The target is allene oxide cyclase from Rhizobium ruizarguesonis: MAIVIAAMFGIAAPASGASKLRLIEHSTTDAVTDLGAKGDSAGDLLTLSSEIFADDNKARVGSANGYSIRTVVGKAWECFWTVTLAKGQITTEGPYLDAGDSIMAINGGIGAYSTVRGEMAHT

The starting nanobody, numbered sequentially along its chain: QVQLQESGGGLVQPGGSLRLSCAASGDVSSIRRMGWYRQSPGKQRELVATIFGSGFKSHVYSVKGRFTISRENAKNAWYLQMNSLKPEDTGVYYCHAFLRRPGDSWGQGTQVTVSS

Computed backbone of the complex, before any changes:
């Protein structure tokens, strides 16, 4: 799956220097804990981890881990997700859609990404 | 490597039913998760349903209550039971395997046509 991080790095929020980072996610584990009503229901918990590759899909450049809570059955989860790269971490939050692309906000980061703003798209 | 082969497509009237099958061979122990996707004429391939290794099932809103993904471990087979079919369900249906190692695998597709 392709991940596109469209982010502003540094302190200049409206600058024309917005960067795009294209990554390829290879999920390594995922698990659903079926909470509340049996079967797919609001409140179910999805946990996952991934290896992160460069756009060439050959070079491993990091990892990702996070969790999602089912909010709208058949439509959406609310997800928290951390991408760990050589120079730091980027955290995201937002809806992950059962169908189509998902766009999540960048909540923050550490290391080289401590001032990052923008969004992450899952395609 | 994992090879996937779909079957069970065909022509059906609106309101009818079909059951698609996906048979896996090769390194089937590497399969972590299976999905059914479909591609309608002139559109991009879209997810329809997913089944996780644990047996947890998820269906997109447009098919929820009408389609059911399932798995038969003894046969290394996955199914999509499609009920109450509508003309908008017409398309090529693909099974897709997410692997524990980098990469994925796709079937060749099976045509489903819903028309009166």

Every structure and change in binding described here is a computer prediction, not a measurement.

What does F56I do in the binder's CDR2, where Phe56 rests against the target's Val32, Asp40 and Asp44? The modelled interaction gets weaker, and the mutant has no reliable pose. Isoleucine is also hydrophobic, but it probably cannot cover the surface that a flat ring does.

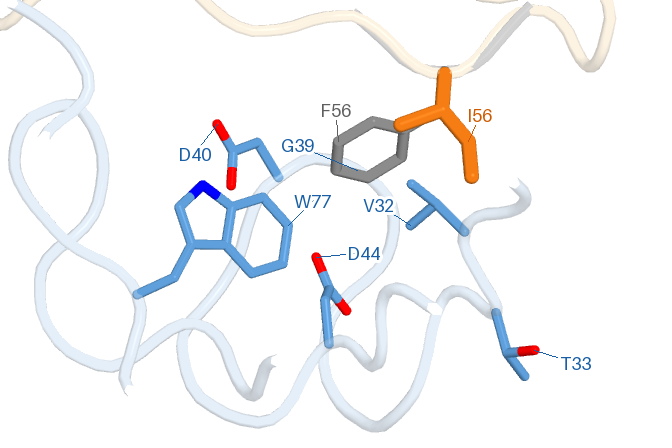
F56I overlaid on the earlier pose near target Val32, Asp40 and Asp44, with the old side chain gray, the new one orange and target residues blue. Dashes in these pictures mark polar contacts in a single prediction; the discussion ignores those that don't recur across predictions.

How does P102F fare in CDR3, where Pro102 lies against the target's His26 and Phe53? It ranks worse than the starting design, and its placement is uncertain. A bulky ring may be hard to fit at this point in the loop.

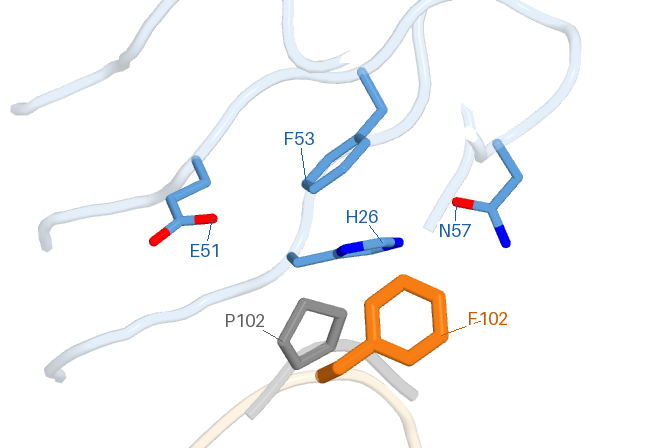
P102F beside target His26, Glu51, Phe53 and Asn57.

What about H59R, at a CDR2 histidine that only grazes the target's Asp40, Gly74 and Asp98? The predicted effect is strongly negative, with no dependable pose. Nearby aspartates might seem to invite arginine, and the histidine's faint contacts do not explain the loss.

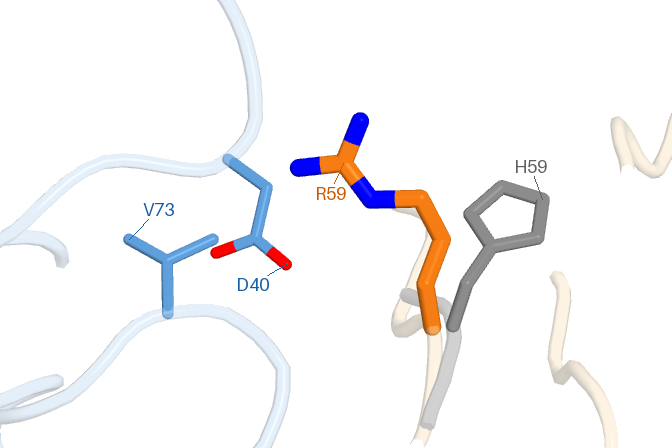
H59R overlaid on the earlier pose, with target Asp40 and Val73.

What happens with R33Y, given that Arg33 in CDR1 forms a salt bridge with the target's Asp30? The modelled interaction gets much weaker, and no convincing complex emerges. Tyrosine has no positive charge to offer the aspartate, which is the likely cost.

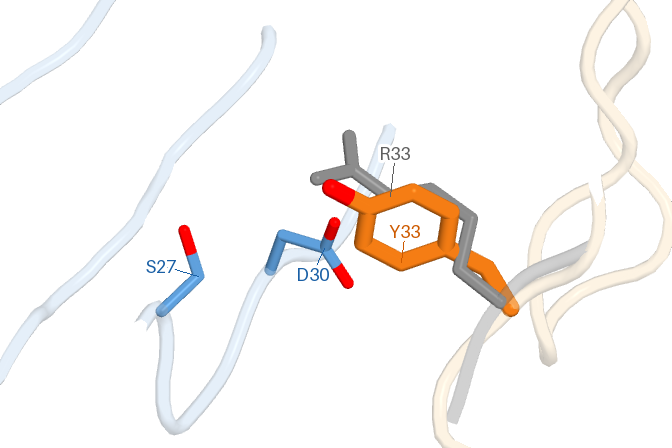
R33Y overlaid on the earlier pose, with target Ser27 and Asp30.

Where does F52W lead, when Phe52 in CDR2 sits against the target's Asp30, Val32 and Leu46? This mutant ranks better and becomes the working design. Trp52 keeps Asp30 and Val32 but lets go of Leu46, while the binder's Pro102 loses the target's Phe53. The contacts alone do not explain the gain, though a broad ring with a polar NH may suit a patch that is part hydrophobic and part acidic.

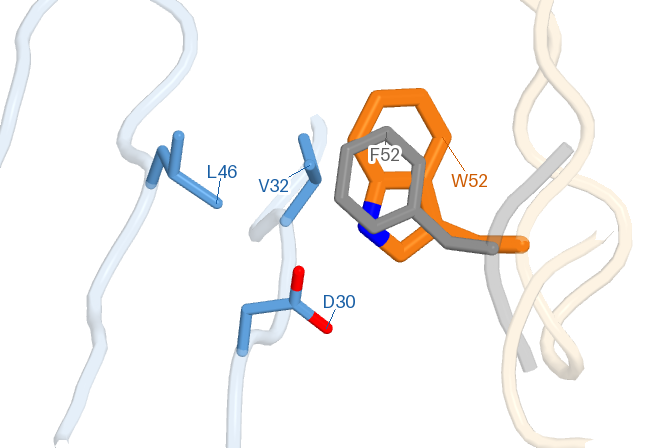
F52W beside target Asp30, Val32 and Leu46.

What comes of R100Y in CDR3, where Arg100 just brushes the target's Thr28? The predicted effect is heavily negative, and the pose becomes unreliable. So light a contact cannot account for this. Arginine may contribute through its charge or by shaping the loop.

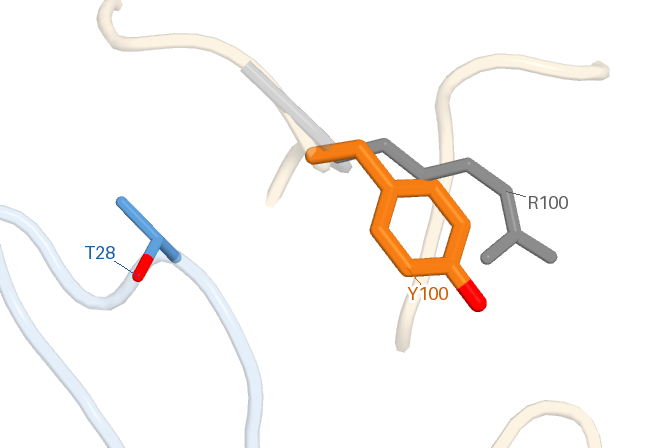
R100Y overlaid on the earlier pose, with target Thr28.

How does F56S compare, now that the binder's Phe56 covers the target's Asp34 and Gly39 as well as Val32, Asp40 and Asp44? It ranks far below the working design and has no trustworthy pose. Little serine presumably leaves most of that surface bare.

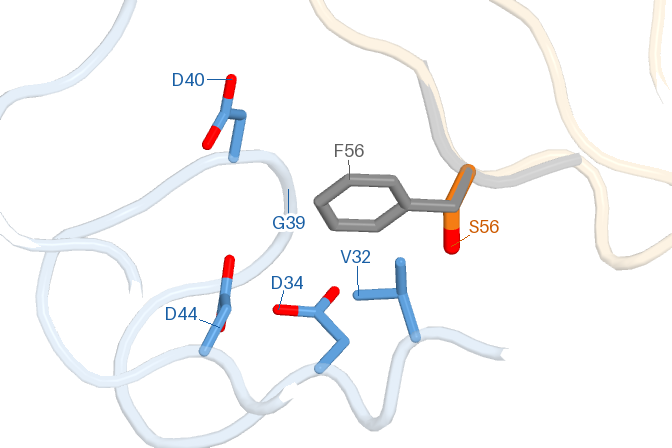
F56S overlaid on the earlier pose, with target Val32, Asp34, Gly39, Asp40 and Asp44.

What does P102L change, with the binder's Pro102 leaning on the target's His26? The predicted effect is about neutral, so the working design keeps proline. Leu102 hardly reaches His26, which suggests that a modest nonpolar side chain is acceptable here even without close packing.

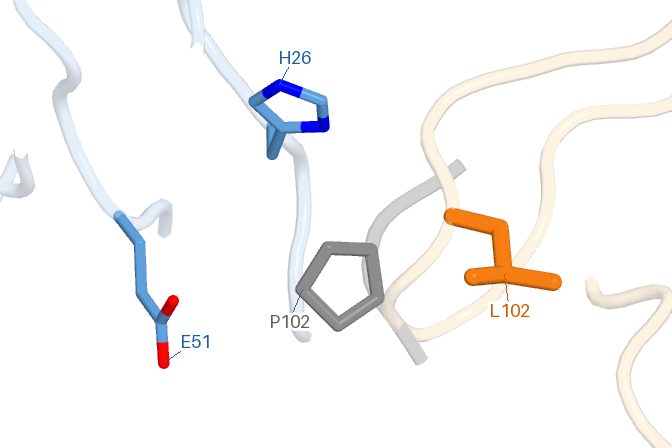
P102L beside target His26 and Glu51.

What is the effect of S58P in CDR2, where Ser58 hydrogen-bonds to the target's Asp40 and Arg70? The modelled interaction weakens sharply. Pro58 only skims those residues, and the binder shifts. Some contacts form, including its Phe56 with the target's Trp77, but that ring leaves Asp34 and Asp44, and the binder's Tyr61 loses a backbone hydrogen bond to the target's Gly74. The missing hydroxyl is a likely cause, perhaps along with proline's rigid backbone.

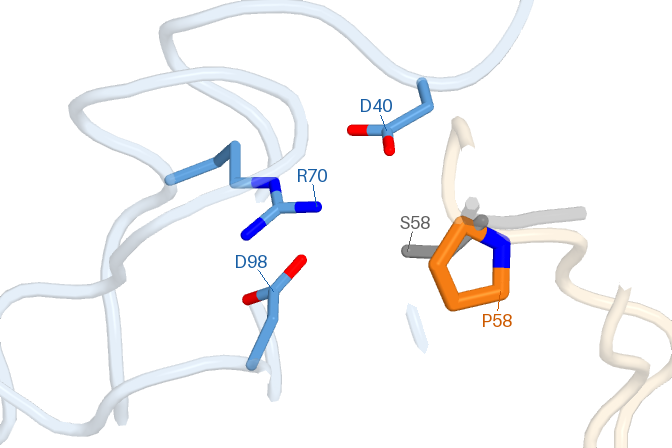
S58P beside target Asp40, Arg70 and Asp98.

And F56P, which replaces the binder's ring lying across the target's Val32, Asp34, Gly39, Asp40 and Asp44? It ranks far worse, without a credible pose. Proline's small ring probably cannot span this patch, and it may also bend CDR2.

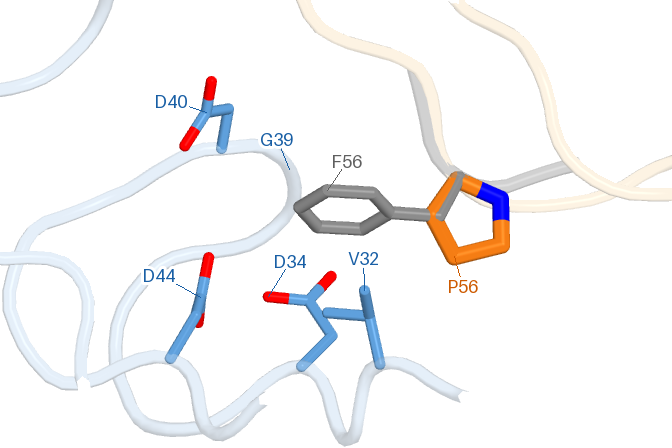
F56P overlaid on the earlier pose, with target Val32, Asp34, Gly39, Asp40 and Asp44.

How does W52N play out, given that the binder's Trp52 presses on the target's Asp30 and Val32? The predicted effect is strongly negative, and the model cannot place the mutant with confidence. Asparagine can donate hydrogen bonds, but it lacks the broad aromatic face that this site seems to favor.

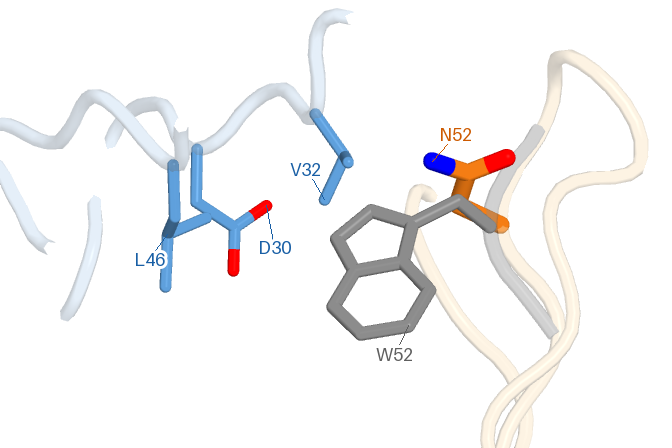
W52N overlaid on the earlier pose, with target Asp30, Val32 and Leu46.

What does G103P do in CDR3, where Gly103 makes only glancing contact with the target's His26? The modelled interaction gets much stronger, and this mutant becomes the working design, with Trp52 carried along.

Pro103 itself has no steady contact with the target, but the pose changes. The binder's Arg32 and Arg33 now pack against the target's Asp30, and its framework residue Leu47 meets the target's Ala99. In exchange, Arg32 stops packing on the target's Ser27, and the binder's Tyr61 parts from Gly74 and Lys75. Replacing flexible glycine with proline plausibly holds CDR3 in a shape that seats the whole binder better.

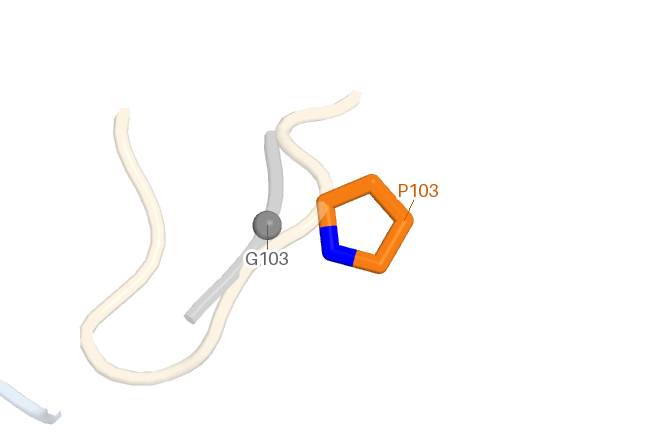
G103P with the old binder laid onto the new pose, and no target residue close enough to draw.

What follows from S58L, with the binder's Ser58 still hydrogen-bonded to the target's Asp40 and Arg70? The mutant ranks far worse. Leu58 lies against the target's Trp77 and Asp98 instead, and the pose moves. The binder's Arg32 trades packing on the target's Asp30 for Ser27, and its Leu47 leaves Asp98 and Ala99. New hydrophobic contact apparently does not repay the lost hydrogen bonds.

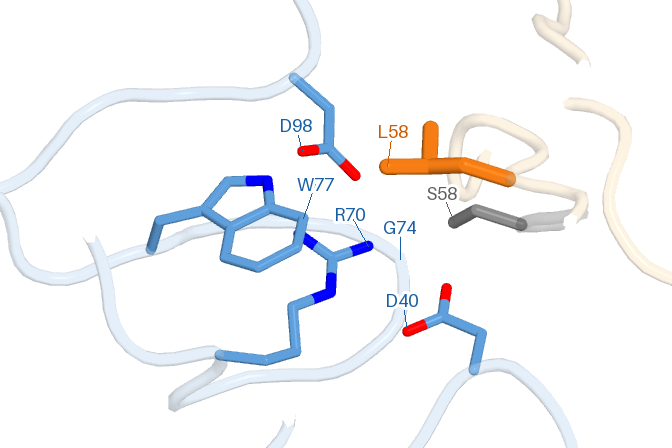
S58L beside target Asp40, Arg70, Trp77 and Asp98.

How about S58R, at the same binder serine linking the target's Asp40 and Arg70? The modelled interaction is much weaker, and no firm pose is found. Arginine can form hydrogen bonds, but it is probably too long for the spot and would bring positive charge close to Arg70.

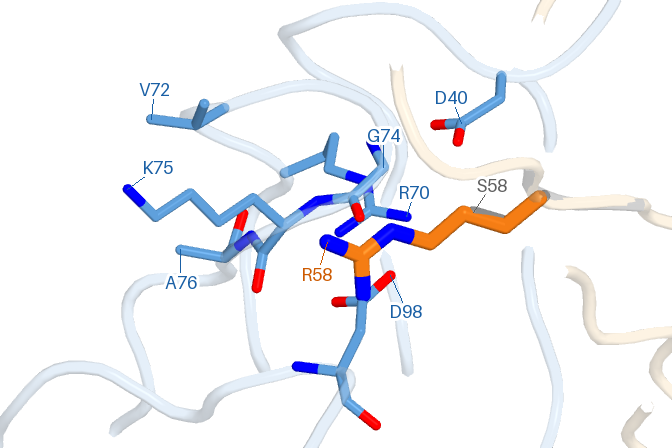
S58R overlaid on the earlier pose, with target residues including Asp40, Arg70 and Asp98.

What is the result of P102K, now that the binder's Pro102 touches the target's Ile24 and makes a backbone hydrogen bond to Asn57? The predicted effect is large and negative. Lys102 merely grazes the target's His26, and the binder shifts. Despite some new contacts, it loses those of Leu47 with the target's Ala99, Trp52 with Trp77, and the Arg100 backbone with Ser27. A flexible, charged side chain may suit Ile24 poorly and loosen the loop. The neutral leucine result came before Pro103, so it is not directly comparable.

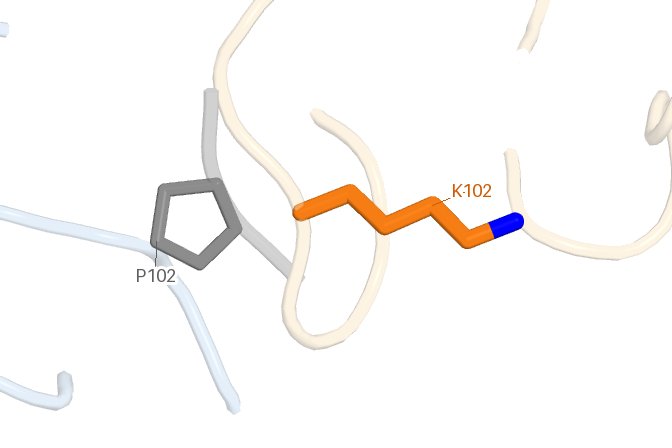
P102K with the old binder laid onto the new pose, and no target residue close enough to draw.

Where does F56K rank, putting lysine in place of the binder's ring that covers the target's Val32, Gly39, Asp34, Asp40 and Asp44? It falls far below the working design, with no reliable pose. Even among aspartates, positive charge does not seem to substitute for a flat aromatic surface.

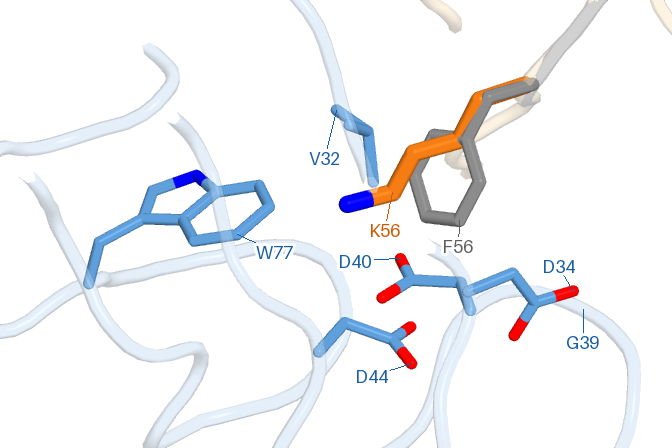
F56K overlaid on the earlier pose, with target Val32, Asp34, Asp40, Asp44 and Trp77.

What does R100E bring, given that the binder's Arg100 now shares a backbone hydrogen bond with the target's Ser27? The modelled interaction becomes far weaker and the placement doubtful. Glutamate could in principle make the same backbone bond, so that contact does not explain the result. Since tyrosine also ranks far worse, arginine's charge or its influence on the loop may be what counts.

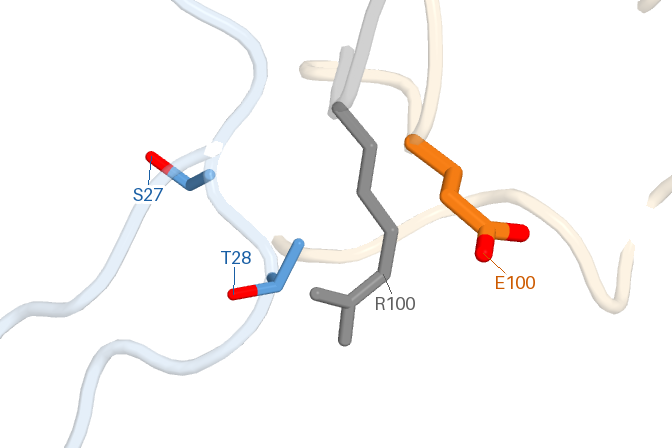
R100E beside target Ser27 and Thr28.

How does W52Y fare, when the binder's Trp52 hydrogen-bonds to the target's Asp30 and packs against Asp30, Val32 and Trp77? The predicted effect is negative, so tryptophan stays. Tyr52 keeps only Val32. The binder's Phe56 picks up the target's Trp77 but drops Asp34, and its Arg32 stops packing on Asp30. A single ring seems to do only part of tryptophan's job.

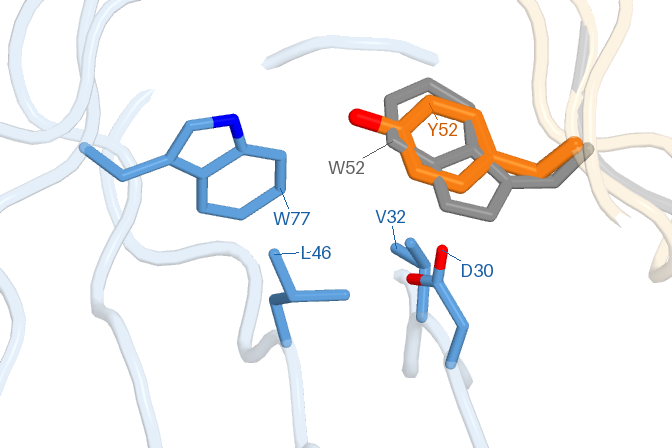
W52Y beside target Asp30, Val32, Leu46 and Trp77.

The best design overall is F52W+G103P, which ranks far better than the start and has a confidently predicted interface: QVQLQESGGGLVQPGGSLRLSCAASGDVSSIRRMGWYRQSPGKQRELVATIWGSGFKSHVYSVKGRFTISRENAKNAWYLQMNSLKPEDTGVYYCHAFLRRPPDSWGQGTQVTVSS

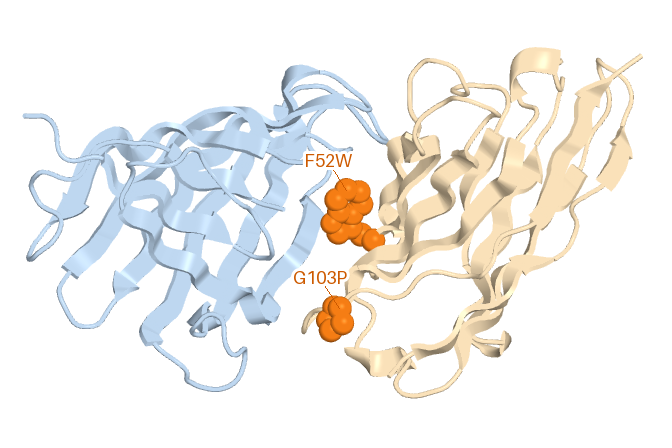
The final complex, with the target pale blue, the binder pale orange and the side chains at F52W+G103P shown as orange spheres.

For this target, the predictions favor a binder that surrounds Asp30, with salt bridges from Arg32 and Arg33 and a hydrogen bond from Trp52. They also favor broad aromatic rings in CDR2: Trp52 against the target's Val32 and Trp77, and Phe56 across Val32, Asp34, Gly39, Asp40 and Asp44. Binder position 58 does best with a small hydroxyl side chain that links the target's Asp40 and Arg70.

In CDR3, the predictions favor Arg100, whose backbone bonds to the target's Ser27, Pro102 against the target's Ile24, and Pro103, which probably works through loop shape. The binder's Arg101 on the target's His26 and Leu47 on Asp98 and Ala99 complete the interface, though neither is tested by replacement, and nor is Arg32.

The changes to avoid in the binder are giving up the arginine at 33 or 100, using a smaller ring at 52 or a nonaromatic residue at 52 or 56, putting bulk or proline at 58, and placing phenylalanine or lysine at 102. Nearby aspartates are not reason enough to add positive charge, since arginine at 58 or 59 and lysine at 56 are all predicted to weaken binding greatly.